A binder for this site on eukaryotic Cu-Zn superoxide dismutase has to cover a chemically mixed surface. Hydrophobic side chains lie on β-strands among polar groups and exposed backbone, bordered by loops bearing prolines and charged residues. The problem is to bury the nonpolar parts without stranding the polar ones.

Target sequence: MSLKAVALISSFSGDNNVRGSIHFVQETNGSTTTTHVKGRITGLSPGLHGFHIHALGDTTNGCNSTGPHFNPLKKDHGSPMDKVRHAGDLGNVVAGPDGVAEVSIKDNQIPLVGPHSILGRAIVVHADPDDLGRGGHELSKSTGNAGARVGCGIIGLQSSV

The starting binder is a helical miniprotein of 94 residues: QKKFKGENFTEADADILVAYLEYLKEQQLEKQILTLFKVIAESKNPKNPIYAKFIEYSAELVEEFEKKRLRDLLKEFKKYLEKFKELREELKKQ

Co-folded model of the target and the binder:
Amino acid sequence: MSLKAVALISSFSGDNNVRGSIHFVQETNGSTTTTHVKGRITGLSPGLHGFHIHALGDTTNGCNSTGPHFNPLKKDHGSPMDKVRHAGDLGNVVAGPDGVAEVSIKDNQIPLVGPHSILGRAIVVHADPDDLGRGGHELSKSTGNAGARVGCGIIGLQSSV
Amino acid sequence: QKKFKGENFTEADADILVAYLEYLKEQQLEKQILTLFKVIAESKNPKNPIYAKFIEYSAELVEEFEKKRLRDLLKEFKKYLEKFKELREELKKQ
């Protein structure tokens, strides 16, 4: 039986209509733990949008209260493939001309159990592309210069029914 | 105010996009790769160097799609690749 989590993405703003659902399924093969992240986000402008787990599942001020990227090992921002990255650094999602981004990724730094669990934190989609720490901007090593938080949702345990 | 995502693409921007394409390839997300090409092809900034970089990278992608027998995606990808080549040729005439 795999542990499952879900986040329902909402804009929390009248300025846009970003909506989505993101499902997290943890799978363990021997000593290796992988989390599968699958879902769909609508209402995005076409192109790349930063996609990160933020430290706090706190939407009391919309997406602005979710805190910084989830970064328990206190590293600089990077791409999902980089050795140096935040645990929450999931790169970008790509929205097509219809404003829909399909999400289907695997990652081994976002478990659903243990001291680095992502449960109770937030998934956040941003207005602009994440530069993957490579943009040469003052924000490249902190936020990826991804801009405003246009949608977010709290990551909670998913019902089996 | 409109945001022009591709208006001032630099060589660093092209390298960032190639790094993201490598990630999508590692994740076996061929449809998302095609979606990115569609969005870039529909941009209204044909001057930036990203077209040359994408054409260069596209040969590898065509080979990958053929190996995986992704015929519908390959057909659509080649359509957008031809758009890139046409836009690049028009830019050279200016």

All structures and binding effects described here are computed, and none is measured. Each variant is made from the incumbent, the best design so far, and compared with it.

The first variant is I16A/K38E. The binder's Ile16, in helix 1, rests against the target's Asp131 and Arg134, while Lys38, in helix 2, has no lasting contact. The pair is predicted to be helpful and becomes the incumbent. Ala16 keeps only Asp131, binder Ala12 reaches target Gly135, and binder Gln27 loses target Ile105. Glu38 stays clear of the target. A smaller side chain may suit the charged loop, but neither mutation is tested alone.

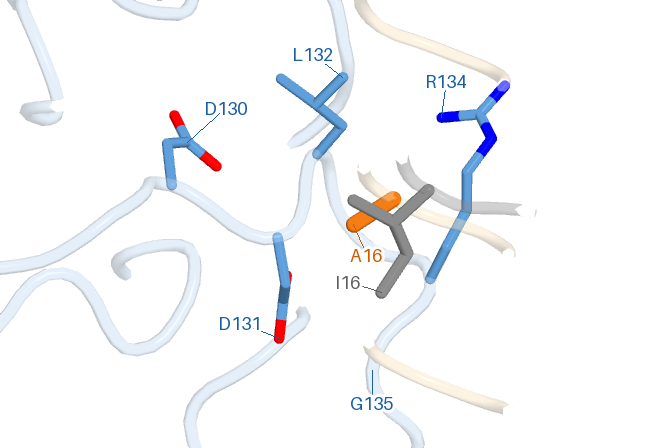
I16A, with the old side chain in gray, the new one in orange and target residues, including Asp131 and Arg134, in blue. Here and below, any dashes link polar atoms that lie close in one sampled model; the discussion ignores those that don't recur across predictions.

L36F alters a helix 2 leucine that lies on the target's Leu48 and Val94. Predicted affinity decreases sharply. Phenylalanine meets the same pair, but the binder's Tyr20 loses its hydrogen bond to the backbone of target Asn92. The rigid ring probably fits this patch less well, disturbing its neighbors.

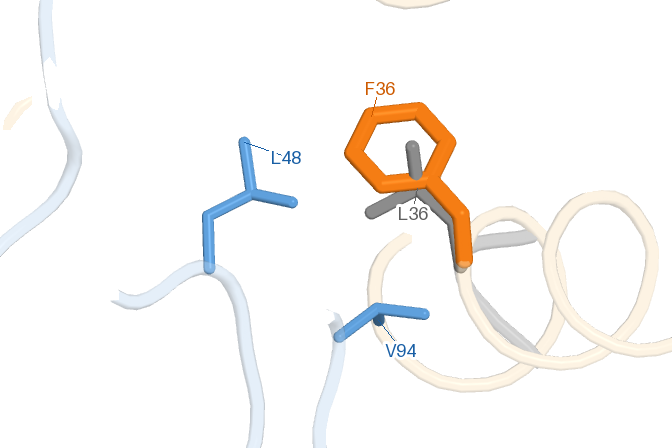
L36F beside target Leu48 and Val94.

A16R replaces the alanine touching target Asp131. The variant ranks far worse, and the binder can no longer be placed with confidence, so no new contacts can be read. Although arginine might seem a natural partner for aspartate, it may be too long here, or be repelled by the target's Arg134.

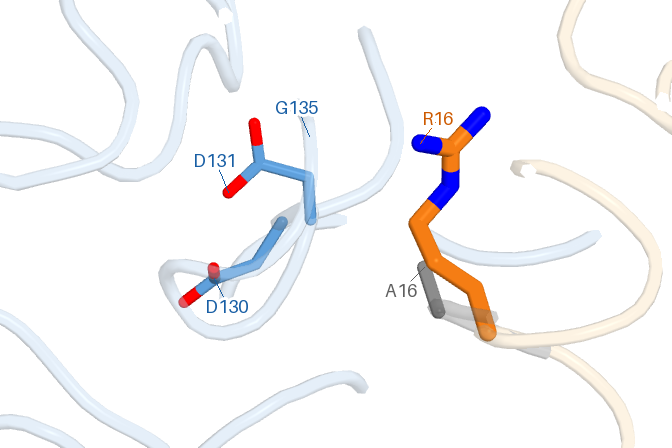
A16R near target Asp130, Asp131 and Gly135.

E22F/E42Q changes two binder glutamates: Glu22 grazes target Met81, and Glu42 lies against target Pro97. Together the mutations are predicted to be very harmful. Phe22 still only brushes Met81, Gln42 draws back from Pro97, and binder Leu36 loses target Val94. The ring appears to find little to bury itself against, though either mutation could be responsible.

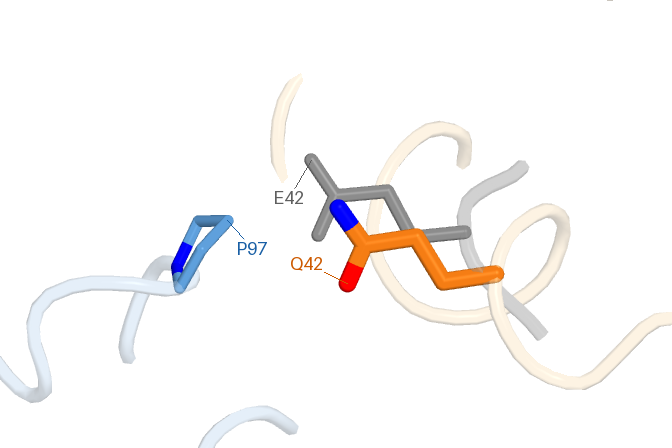
E42Q beside target Pro97.

In Q1R/Q27D, both original glutamines donate or accept hydrogen bonds at the target's backbone: Gln1 at Leu48, while also touching Pro129, and Gln27 at Lys106. This variant ranks worse. The binder settles differently and both bonds disappear, leaving Arg1 just brushing target Ser45 and Asp27 just brushing Lys106. Binder Tyr23 gains a hydrogen bond to target Arg134, which apparently does not make up for the losses.

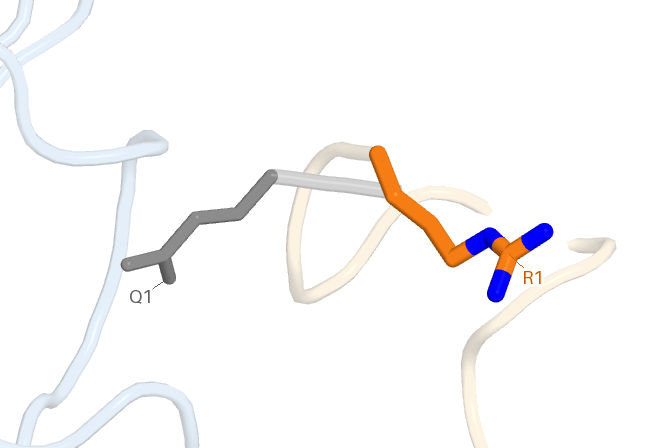
Q1R, with the old binder laid onto the new pose and no target residue close enough to draw.

L36I exchanges the binder leucine over target Leu48 and Val94 for its isomer. Predicted affinity decreases. Isoleucine retains both partners, so the contacts offer no explanation. Branching closer to the backbone may suit the helix or the patch less well.

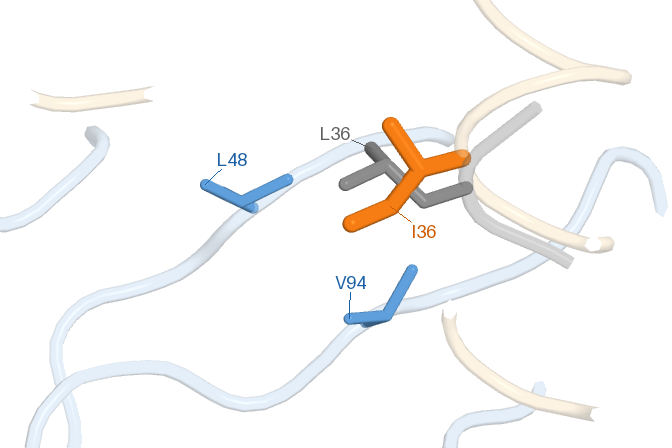
L36I beside target Leu48 and Val94.

Y20T acts on helix 1, where Tyr20 covers the target's Leu48, Asn92 and Val94 and hydrogen-bonds to the Asn92 backbone. Predicted affinity increases greatly, and the mutation joins I16A/K38E in the incumbent. Thr20 still touches Leu48 and makes its own hydrogen bond to Asn92. The binder repositions, bringing its Tyr23 and Gln27 against target Ile105 as Ala16 leaves Asp131. The tyrosine ring may have been propping the helix away from a better fit. A residue with many contacts is not necessarily the best occupant of its position.

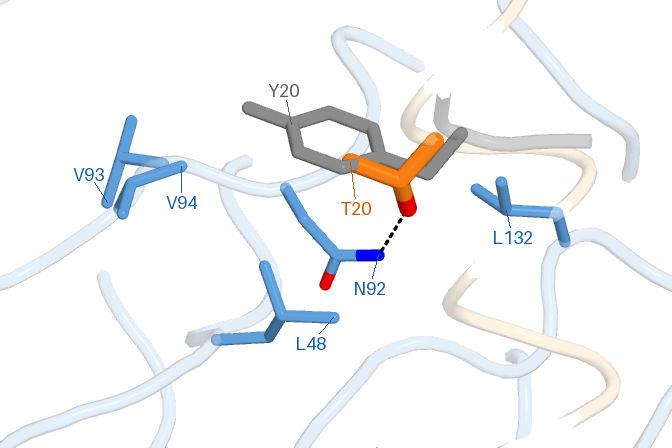
Y20T among target Leu48, Asn92, Val94 and Leu132.

T20F/L29S changes that threonine, with its Leu48 contact and Asn92 bond, and also Leu29, a binder loop residue resting on target Ser104. The result ranks far worse. The binder moves again: Phe20 covers Leu48, Asn92 and Val94 without a hydrogen bond, and Ser29 scarcely reaches Ser104. This agrees with a ring being too bulky at position 20, although the lost leucine may also matter.

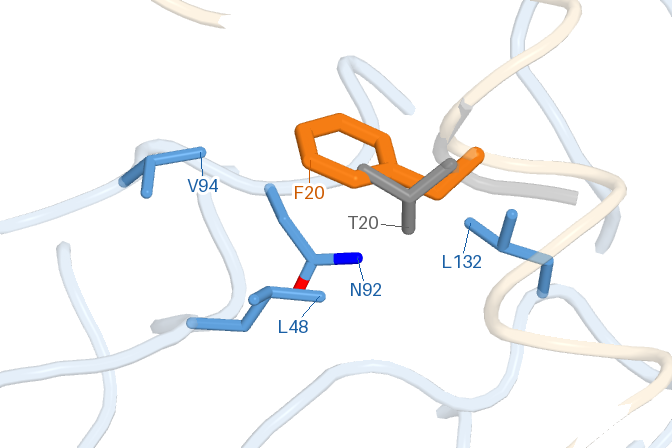
T20F among target Leu48, Asn92, Val94 and Leu132.

Y23D replaces a helix 1 tyrosine that spans the target's Pro80, Met81 and Ile105. The mutation is predicted to be strongly harmful. Asp23 reaches only Met81, while binder Gln27 and Leu29 lose target Ile105 and Ser104, respectively. A short, charged side chain probably cannot substitute for a broad ring across these nonpolar residues.

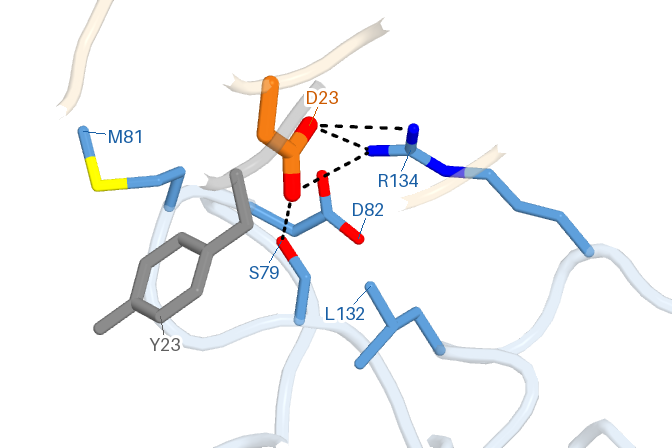
Y23D near target Met81, Asp82 and Arg134, with the old binder laid onto the new pose.

A12S/Q32T involves Ala12, which has no persistent contact in this incumbent, and Gln32, which hydrogen-bonds to the backbone of target Glu102. Predicted affinity decreases substantially. Ser12 gains a hydrogen bond to the backbone of target Gly135, while Thr32 lies on target Val94 and gives up the Glu102 bond. Threonine is probably too short to reach it, and the two new bonds and contacts do not seem to compensate.

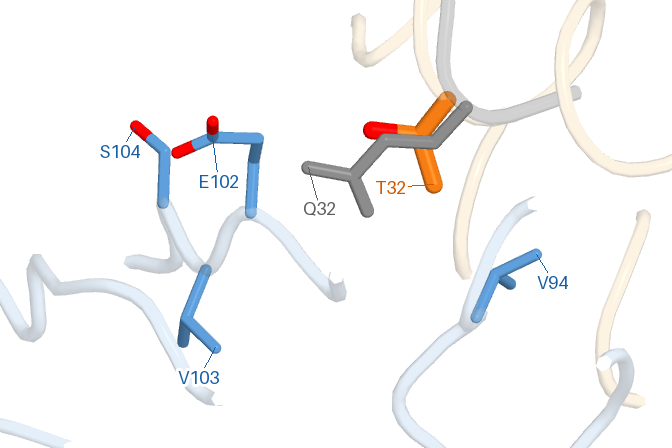
Q32T near target Val94, Glu102 and Ser104.

E76D shortens a glutamate in helix 4 that has no regular contact with the target. The variant ranks worse. Asp76 is equally detached, and binder Asp15 and Ala16 actually gain contacts with target Arg134 and Asp131. The interface does not explain the result, though aspartate's weaker preference for helices could contribute.

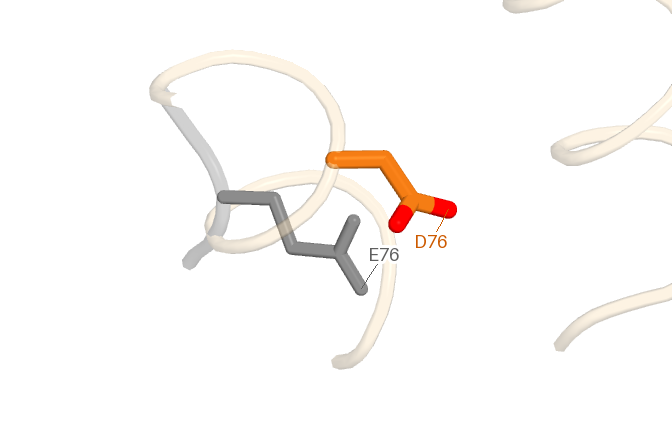
E76D, with no target residue close enough to draw.

L29H replaces the binder's loop leucine lying on target Ser104. The change is predicted to be very harmful. His29 keeps that contact and adds a hydrogen bond to the Ser104 backbone, but the binder is displaced. Its Leu24 and Gln32 meet target Val94, and its Tyr23 leaves target Ile105. The new bond may come at the price of a poorer overall fit.

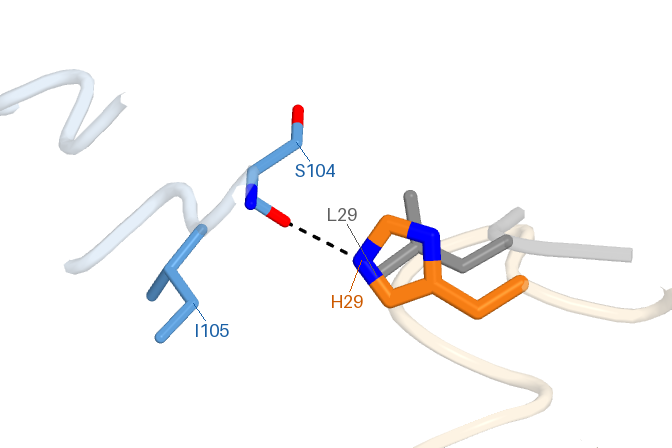
L29H beside target Ser104 and Ile105.

A12S now appears alone, adding a hydroxyl to the helix 1 alanine that stands clear of the target. Predicted affinity decreases. Ser12 touches target Gly135, this time without a hydrogen bond. An unpartnered hydroxyl or a less stable helix could be the cost. Since A12S/Q32T fares worse still, Q32T probably adds a penalty of its own.

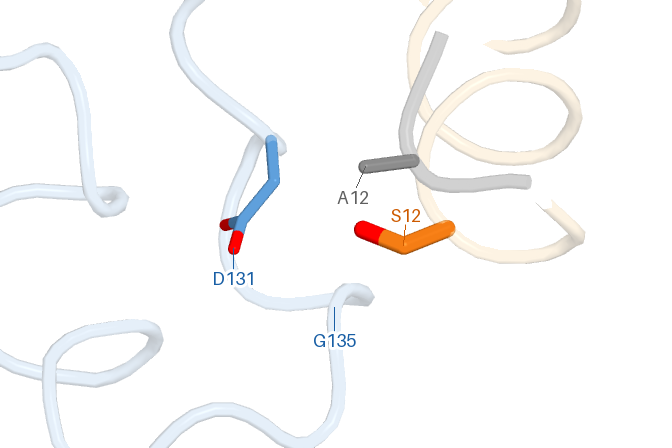
A12S near target Asp131 and Gly135.

L36F returns, now with Thr20 present, again replacing the leucine on target Leu48 and Val94. It ranks far worse. The ring retains both partners, but binder Tyr23 loses target Ile105. The same outcome in both backgrounds suggests that the difficulty lies at position 36 itself, whether or not tyrosine occupies position 20.

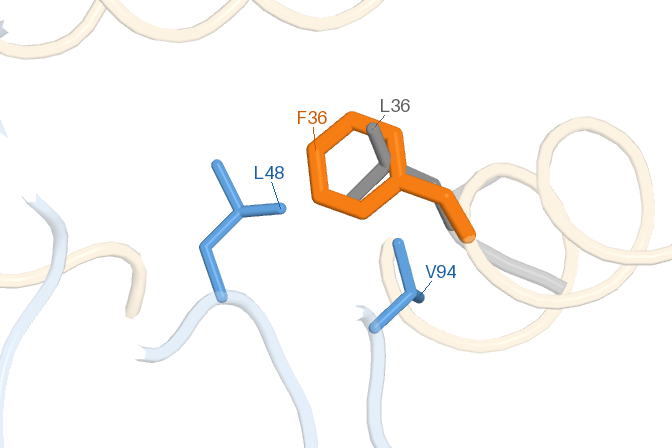
L36F in the Thr20 background, beside target Leu48 and Val94.

A12S/V39A combines the serine at the detached position 12 with a change to Val39, which sits in helix 2 against the target's Pro46, Gly96 and Pro97. Predicted affinity decreases sharply. Ser12 merely skims target Asp131 and Gly135, and Ala39 falls short of Pro97. Binder Ala19, Tyr23 and Glu26 also lose target Arg134, Ile105 and Met81, respectively. The loss exceeds that of A12S alone, suggesting that valine's bulk helps seat the binder.

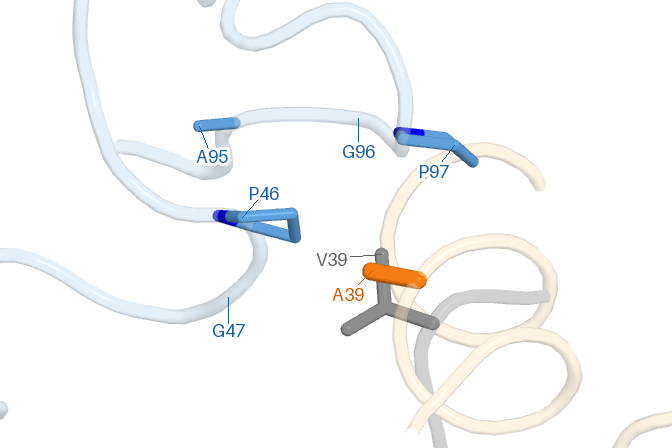
V39A among target Pro46, Gly96 and Pro97.

L36Y puts tyrosine in place of the binder leucine over target Leu48 and Val94. It is predicted to be highly harmful. Both contacts persist and so do not explain the loss. Taken with phenylalanine and isoleucine, the result suggests that this patch selects for leucine's shape as well as its hydrophobicity.

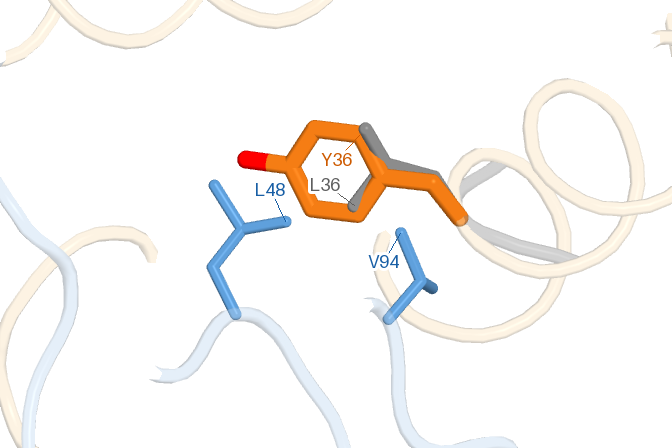
L36Y beside target Leu48 and Val94.

The best design overall is I16A/Y20T/K38E, which ranks far better than the start and has a confidently predicted interface.

Its sequence is: QKKFKGENFTEADADALVATLEYLKEQQLEKQILTLFEVIAESKNPKNPIYAKFIEYSAELVEEFEKKRLRDLLKEFKKYLEKFKELREELKKQ

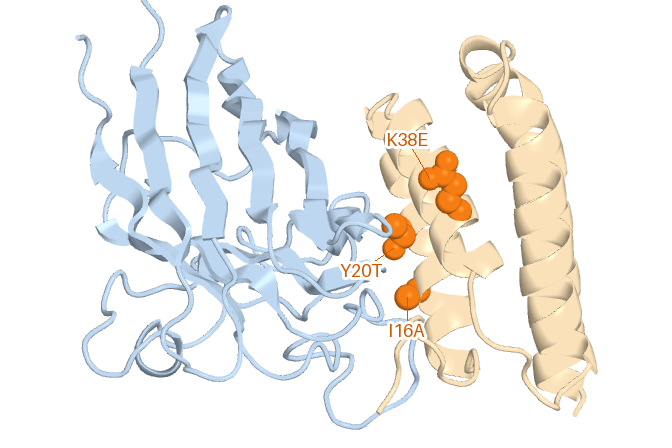
The whole final complex, with the target in pale blue, the binder in pale orange and side chains that differ from the start as orange spheres.

For this target, the predictions favor a binder with a small hydroxyl-bearing threonine at position 20, touching the target's Leu48 and bonding to Asn92, and a broad tyrosine at 23 across Pro80, Met81 and Ile105. They favor leucine at 29 against target Ser104 and at 36 over Leu48 and Val94. With less certainty, because the mutations come in pairs, they support valine at 39 against the target's Pro46, Gly96 and Pro97, and glutamines at 27 and 32, long enough to bond to the backbone at Lys106 and Glu102. Alanine suits binder positions 12 and 16, near the target's charged loop.

The predictions argue against aromatic rings at binder positions 20 and 36, isoleucine at 36, arginine at 16, aspartate at 23, histidine at 29 and serine at 12. An added contact or hydrogen bond is no guarantee of higher predicted affinity: side chains here seem to do best when their size lets the rest of the interface stay seated.